# Nanobody variants against a bacterial ATP-grasp domain-containing protein

The target is a bacterial ATP-grasp domain-containing protein.

Target sequence: MPTLILTPRFTEDAQALWRAANRLGWDVERLRSWQVLDELRSIADPVLYLEGLFGQTLAAEFGLRLLEPPLDWLPNLPREFRKRWGSLSTLEACRELVEPAFIKPPNDKSFPARVYTGAELPLEYDNDTPVLVAEVVAWEKEFRCFVLDRQIRAISVYLRNGELQRDRDFAAADAELAEVESFVDLVLADTRIELPRTAVLDVGVICDRGWAVVEQNAAWGAGLYGCDPVRVLEVLKYAAVQI

Starting nanobody, numbered sequentially along the chain: QVQLQESGGGLVQAGGSLRLSCAASGRTISKFTMGWYRQAPGKEREFVATISSDGITNYADSVKGRFTISRDNAKNTVYLQMNSLKPEDTAVYYCAATLFPLFEDTAGVPVLISYWGQGTQVTVSS

Backbone model:
Amino acid sequence: MPTLILTPRFTEDAQALWRAANRLGWDVERLRSWQVLDELRSIADPVLYLEGLFGQTLAAEFGLRLLEPPLDWLPNLPREFRKRWGSLSTLEACRELVEPAFIKPPNDKSFPARVYTGAELPLEYDNDTPVLVAEVVAWEKEFRCFVLDRQIRAISVYLRNGELQRDRDFAAADAELAEVESFVDLVLADTRIELPRTAVLDVGVICDRGWAVVEQNAAWGAGLYGCDPVRVLEVLKYAAVQI
Amino acid sequence: QVQLQESGGGLVQAGGSLRLSCAASGRTISKFTMGWYRQAPGKEREFVATISSDGITNYADSVKGRFTISRDNAKNTVYLQMNSLKPEDTAVYYCAATLFPLFEDTAGVPVLISYWGQGTQVTVSS
Repeated sequence: MPTLILTPRFTEDAQALWRAANRLGWDVERLRSWQVLDELRSIADPVLYLEGLFGQTLAAEFGLRLLEPPLDWLPNLPREFRKRWGSLSTLEACRELVEPAFIKPPNDKSFPARVYTGAELPLEYDNDTPVLVAEVVAWEKEFRCFVLDRQIRAISVYLRNGELQRDRDFAAADAELAEVESFVDLVLADTRIELPRTAVLDVGVICDRGWAVVEQNAAWGAGLYGCDPVRVLEVLKYAAVQI
Repeated sequence: QVQLQESGGGLVQAGGSLRLSCAASGRTISKFTMGWYRQAPGKEREFVATISSDGITNYADSVKGRFTISRDNAKNTVYLQMNSLKPEDTAVYYCAATLFPLFEDTAGVPVLISYWGQGTQVTVSS
């Protein structure tokens, strides 16, 4: 019997997963603090939905390691799936930029992912801090795909022309979803592309360039948007491995 | 802050050779990716050659086999040996420095370059 483990923070995504876990007959434990109590360590089949900043530390309390993408996953994608330049670099290199670029922390949210010039970057982080740097492009639309064993398990649109699709209930036509599936299936079939057992692939259409990968996120900490929470739980079951 | 000064440009007959030098000052270049870029009249600045901090080189297809980039970290200098020159090589040649690694798909991305030289004219007559 799986037990869904949630953080103390009350979010819409956590609530949606909690209701879905109840429908599946799973147990649910919401942590009351960022420390794991001894009685929770006895849970036989924990399924973790955590936040990136404390995720690995909390997972270790359950004897688990969370699956994450490599820091350089995006810049190492074949060009036909990325359709823009990108590199893994350091804050030191990026602070010397005079023109804008898209810059983000590779696997965490230590500072916001957005377009920066070098002068705009935060000063409180070390020069050797890793960052992803990419071409500034315009995205027509963006979709989140939960993936297990290189198969799509859930899809949702989340942005159209920079607008979050919550007020449209994340609606997308079947023909559009089929286009997303077709593109993601090409990515998942390409043996040059390494993926952990679970992943979230964000994909979209770059204006005037076609379908491309936006990024990979770890499944255990990803927002759902309009994805079916029951299907997301199926992915989350495998988002951590025993140490 | 890195200052880059090119030298060695000039007029040469087709089939000839030139050697460009780029002297760096302000900081050592040992950790930088160094490169040469060129700009012909009415055209955009284009990638010619790069050399990583550990000596890995990359060349534009149009110059492979004819041009050689090298670096001498002790002299804080980068070189471009240009052989078998063609009229199409006529351009202002710029030295460039960055802390970014430059691969084939990023070598042609000038936004990644942090420091540029003033340029040196190379003219190849037919």

All structures and binding effects here are computed predictions, not experimental measurements.

1. Asp105Ile replaces a binder CDR3 aspartate that forms a salt bridge with target Arg82. The substitution is predicted to weaken binding, and the starting design remains the parent sequence. The variant cannot be placed reliably on the target, plausibly because isoleucine has no charge to pair with the arginine.

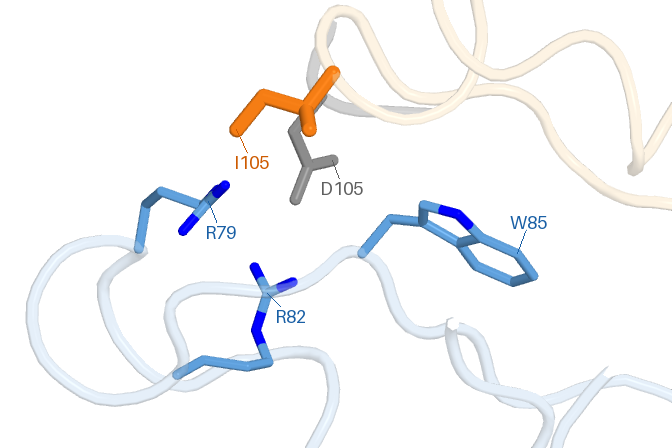
Asp105Ile overlaid on the parent pose near target Arg79, Arg82 and Trp85, with the old side chain gray, the new one orange and target residues blue. In every panel, a dashed line is a polar contact in that particular model; the text counts only contacts that most of the models share.

2. Phe100Ile/Asp105Glu changes two CDR3 residues: Phe100 rests against target Ser89, Ala93, Cys94, Leu97 and Val133, while Asp105 pairs with target Arg82. The binder is predicted to be far tighter than the parent sequence, and both substitutions carry forward. Ile100 covers a smaller patch, target Ala93 and Leu97. Glu105 keeps the salt bridge and reaches target Arg79, and binder Ser114 now meets target Glu96. Glutamate's extra length may suit the arginines, and isoleucine may fit more easily than a ring, but their effects cannot be separated.

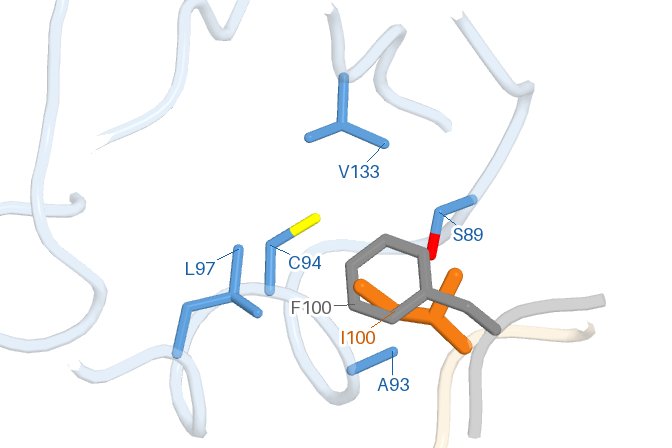
Phe100Ile with target Ser89, Ala93, Cys94, Leu97 and Val133.

3. Phe32Tyr adds a hydroxyl to a CDR1 ring that has no persistent target contact. With this substitution, the complex is expected to be more stable, and the variant becomes the parent sequence. Tyr32 lies against Glu96, on a target helix, and hydrogen-bonds to it. The gain probably comes from offering that acidic residue a donor while preserving the ring.

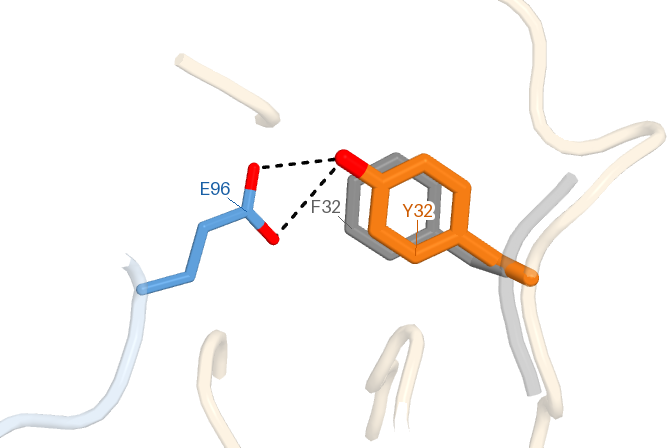
Phe32Tyr with target Glu96.

4. Leu99Ile/Tyr115Arg alters CDR3 at Leu99, which touches target Glu92, Ala93 and Glu96, and at Tyr115, which rests on and hydrogen-bonds to Glu96. The pair greatly weakens predicted binding and is dropped. No dependable pose emerges. Isoleucine's branching near the backbone may fit the helix poorly, or arginine may be no substitute for the ring despite its complementary charge.

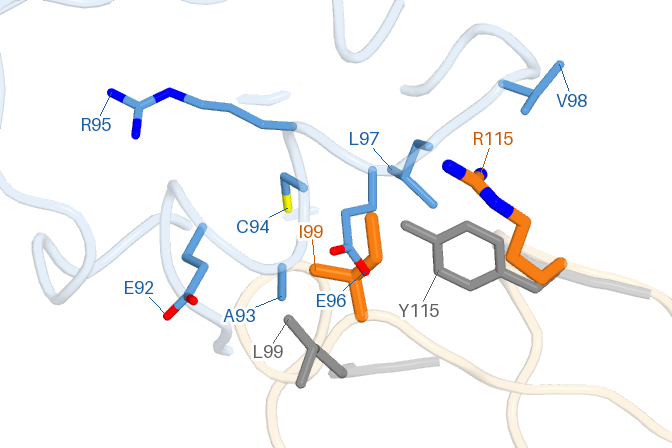
Leu99Ile/Tyr115Arg overlaid on the parent pose beside target residues Glu92 through Val98.

5. Ile100Asn/Tyr115Asn replaces the binder's Ile100, which contacts target Ala93 and Leu97, and Tyr115, a partner of target Glu96. The modelled binder is far looser than the parent sequence, which stays. Its placement is uncertain. Asparagine is small and polar, so lost nonpolar contact at either position could be responsible.

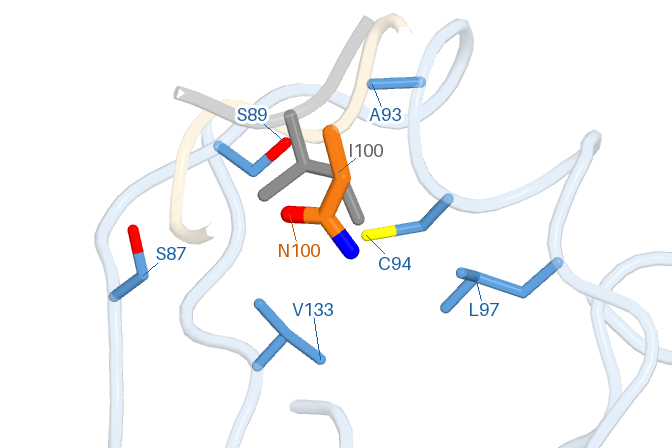
Ile100Asn overlaid on the parent pose near target Ser89, Ala93, Leu97 and Val133.

6. Leu112Val shortens a CDR3 side chain that leans on target Trp85. If the binder acquires it, the complex is predicted to be far less stable, so leucine stays. The variant has no well-defined binding position. Valine may be too short to reach the tryptophan effectively.

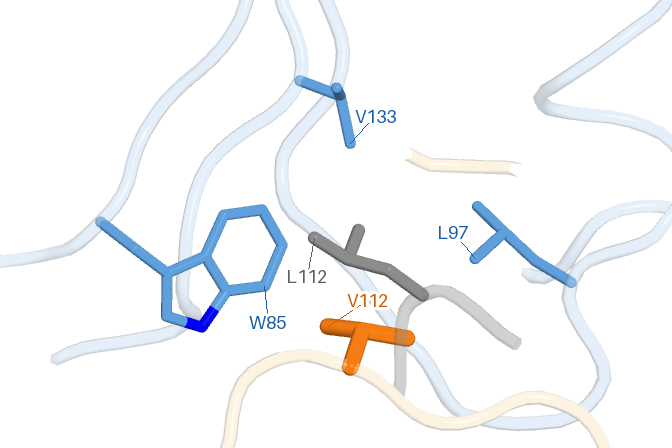
Leu112Val with target Trp85, Leu97 and Val133.

7. Leu99Asp changes the binder leucine lying against target Glu92, Ala93 and Glu96. It sharply weakens computed binding and is not kept. No trustworthy pose is available, but a carboxylate here would probably be repelled by the glutamates while giving up leucine's hydrophobic surface.

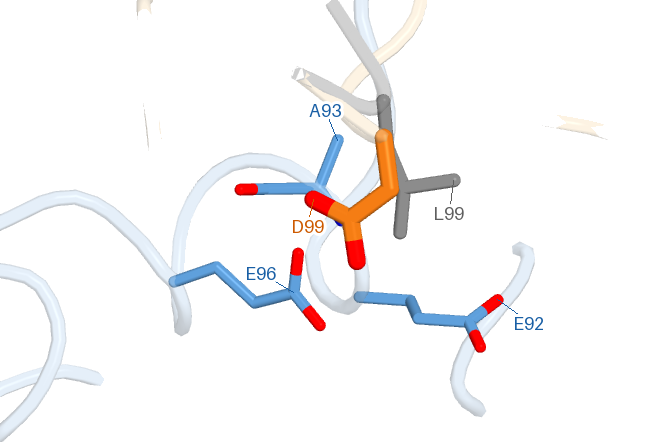
Leu99Asp overlaid on the parent pose beside target Glu92, Ala93 and Glu96.

8. Asn58Tyr/Phe103Thr alters Asn58 in CDR2, which has no lasting target contact, and Phe103 in CDR3, which only grazes target Ser87. The binder is expected to be tighter than the parent sequence, and both substitutions carry forward. Neither new residue engages the target consistently, so their contacts do not explain the gain, and neither can be credited alone.

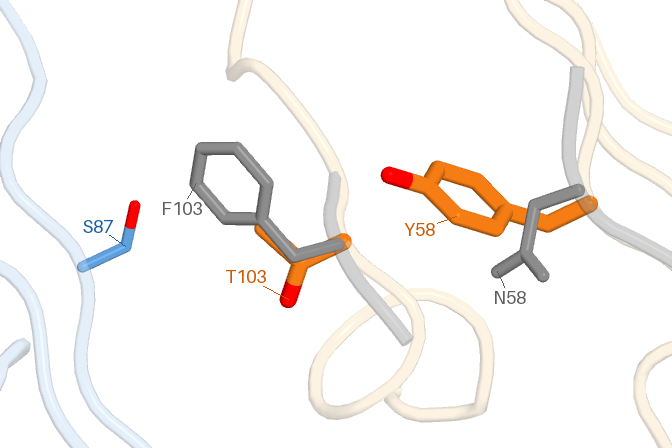
Asn58Tyr/Phe103Thr with target Ser87.

9. Leu112Phe puts a ring where the binder's leucine now touches target Trp85 and Val133. With it, the modelled complex is much less stable, and the parent sequence stands. Phe112 keeps both partners, and binder Pro101 gains contact with target Ser89, so the contacts alone do not account for the loss. Together with step 6, this suggests a site sensitive to both size and shape.

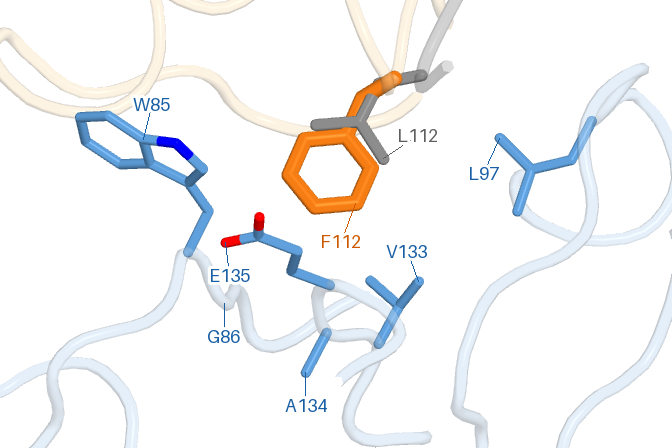
Leu112Phe with target Trp85, Leu97, Val133 and neighbouring residues.

10. Val111Tyr enlarges a CDR3 residue that sits against target Trp85 and Glu99. The substitution is predicted to weaken binding greatly and is dropped. Tyr111 reaches the same loop residues, but the binder shifts and its Leu112 loses target Val133. The ring may be too bulky for the parent's arrangement.

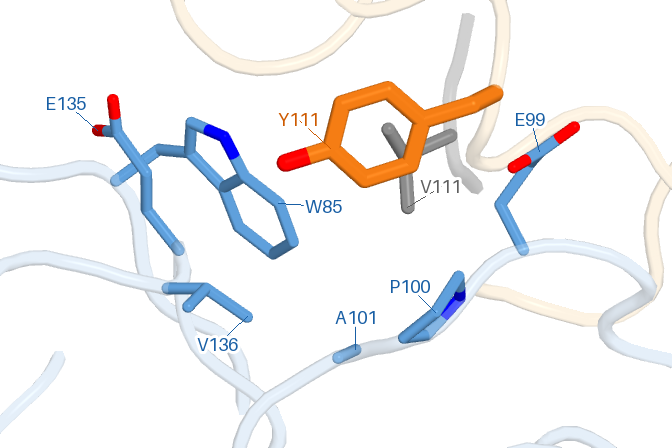
Val111Tyr with target Trp85, Glu99 and neighbouring residues.

11. Leu99His/Thr106Gln changes CDR3 at Leu99, against target Glu92, Ala93 and Glu96, and at Thr106, which brushes target Trp85 and Gly86. The binder is computed to be far looser than the parent sequence, and neither substitution is kept. His99 retains Glu92 and Ala93 but loses Glu96, while Gln106 rests on Trp85 and hydrogen-bonds to target Ser87. Binder Ile100 gains target Cys94, and binder Leu112 loses target Val133. The lost packing may outweigh the additions, though either substitution could be the cause.

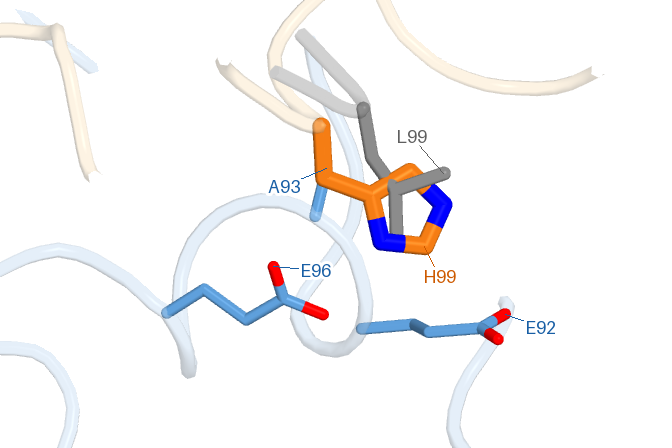
Leu99His with target Glu92, Ala93 and Glu96.

12. Glu105Phe/Tyr115His replaces binder Glu105, which now forms salt bridges with target Arg79 and Arg82 and touches Trp85, and binder Tyr115, which engages target Glu96. Assuming both changes, the complex is expected to be far less stable, so the parent sequence stays. Phe105 touches only Arg79. His115 hydrogen-bonds to Glu96 without resting against it, and binder Ser114 loses its hydrogen bond to that residue's backbone. Losing the salt bridges is a plausible cause, consistent with step 1, but histidine may also contribute.

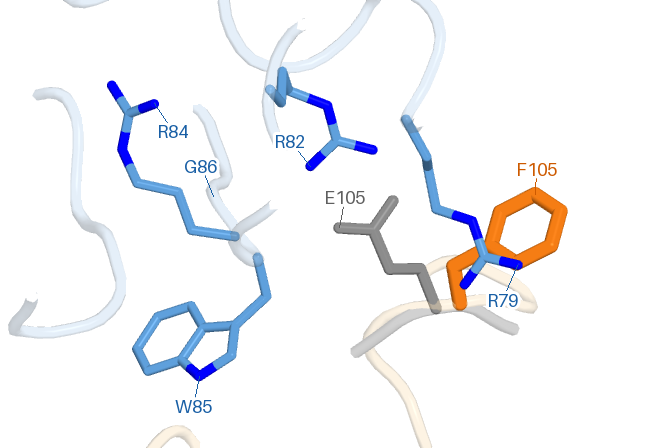
Glu105Phe with target Arg79, Arg82, Arg84, Trp85 and Gly86.

13. Arg27Gly/Ser114Met changes two partners of target Glu96: Arg27 in CDR1 forms a salt bridge with it, and Ser114 in CDR3 touches it and hydrogen-bonds to its backbone. The pair strongly weakens predicted binding and is discarded. The variant's position is unresolved. Glycine cannot pair with the glutamate, and methionine is bulkier than serine and lacks its hydroxyl, so either could matter.

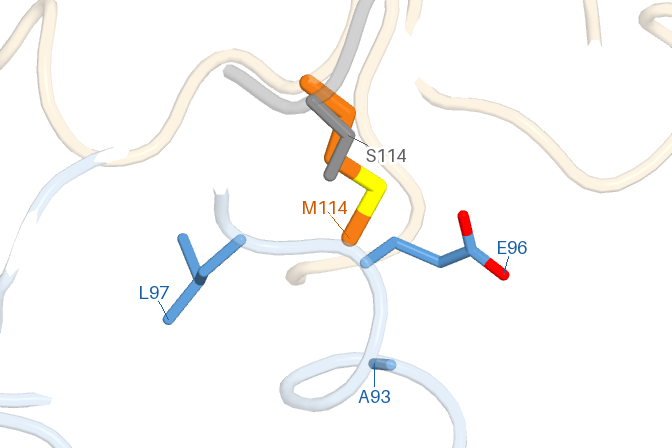
Ser114Met with target Ala93, Glu96 and Leu97.

14. Leu99Lys places a positive charge where the binder's leucine meets target Glu92, Ala93 and Glu96. The binder is predicted to be looser than the parent sequence, which is retained. Lys99 forms a salt bridge with Glu92 and still touches Ala93 and Glu96, while binder Ile100 gains target Cys94. Charge pairing and lysine's long hydrocarbon stem may explain why the loss is milder than with aspartate, yet leucine's shape seems to fit better.

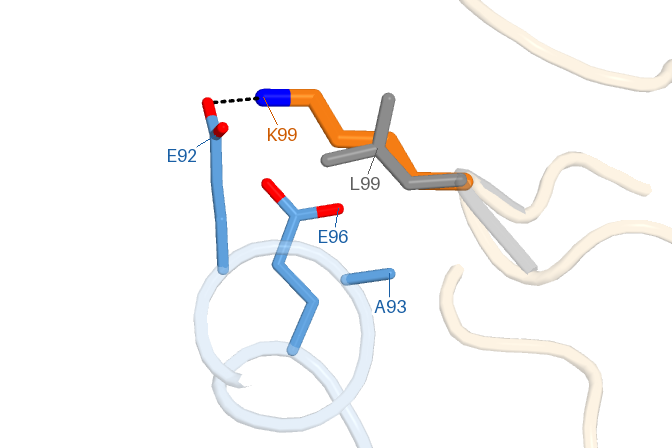
Leu99Lys with target Glu92, Ala93 and Glu96.

The best-ranked design is the step 8 variant, Phe32Tyr/Asn58Tyr/Phe100Ile/Phe103Thr/Asp105Glu relative to the start. Its interface is modelled with confidence, and its predicted binding is far stronger than the starting nanobody's.

Final sequence: QVQLQESGGGLVQAGGSLRLSCAASGRTISKYTMGWYRQAPGKEREFVATISSDGITYYADSVKGRFTISRDNAKNTVYLQMNSLKPEDTAVYYCAATLIPLTEETAGVPVLISYWGQGTQVTVSS

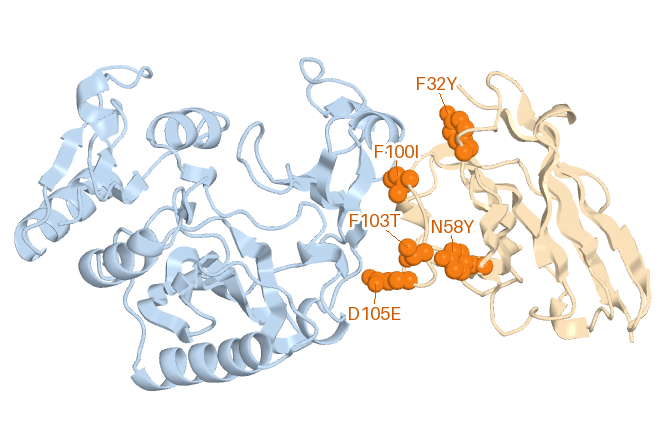
The whole final complex, with the target pale blue, the binder pale orange and side chains that differ from the start as orange spheres.

The predictions favor a binder that surrounds target Glu96 with polar partners: arginine at 27, tyrosines at 32 and 115, and serine at 114. They also favor an acidic residue at binder position 105, where glutamate reaches target Arg79 and Arg82. Aliphatic binder side chains supply much of the remaining interface: Leu99 and Ile100 around target Ala93, and Val109, Val111 and Leu112 around target Trp85.

They disfavor a hydrophobic residue at binder position 105, a charge at 99 (especially a negative one), a bulky ring at 111, and either valine or phenylalanine at 112. Replacing Arg27, Ser114 or Tyr115, or making position 100 polar, also looks unfavorable, although that evidence comes only from paired substitutions.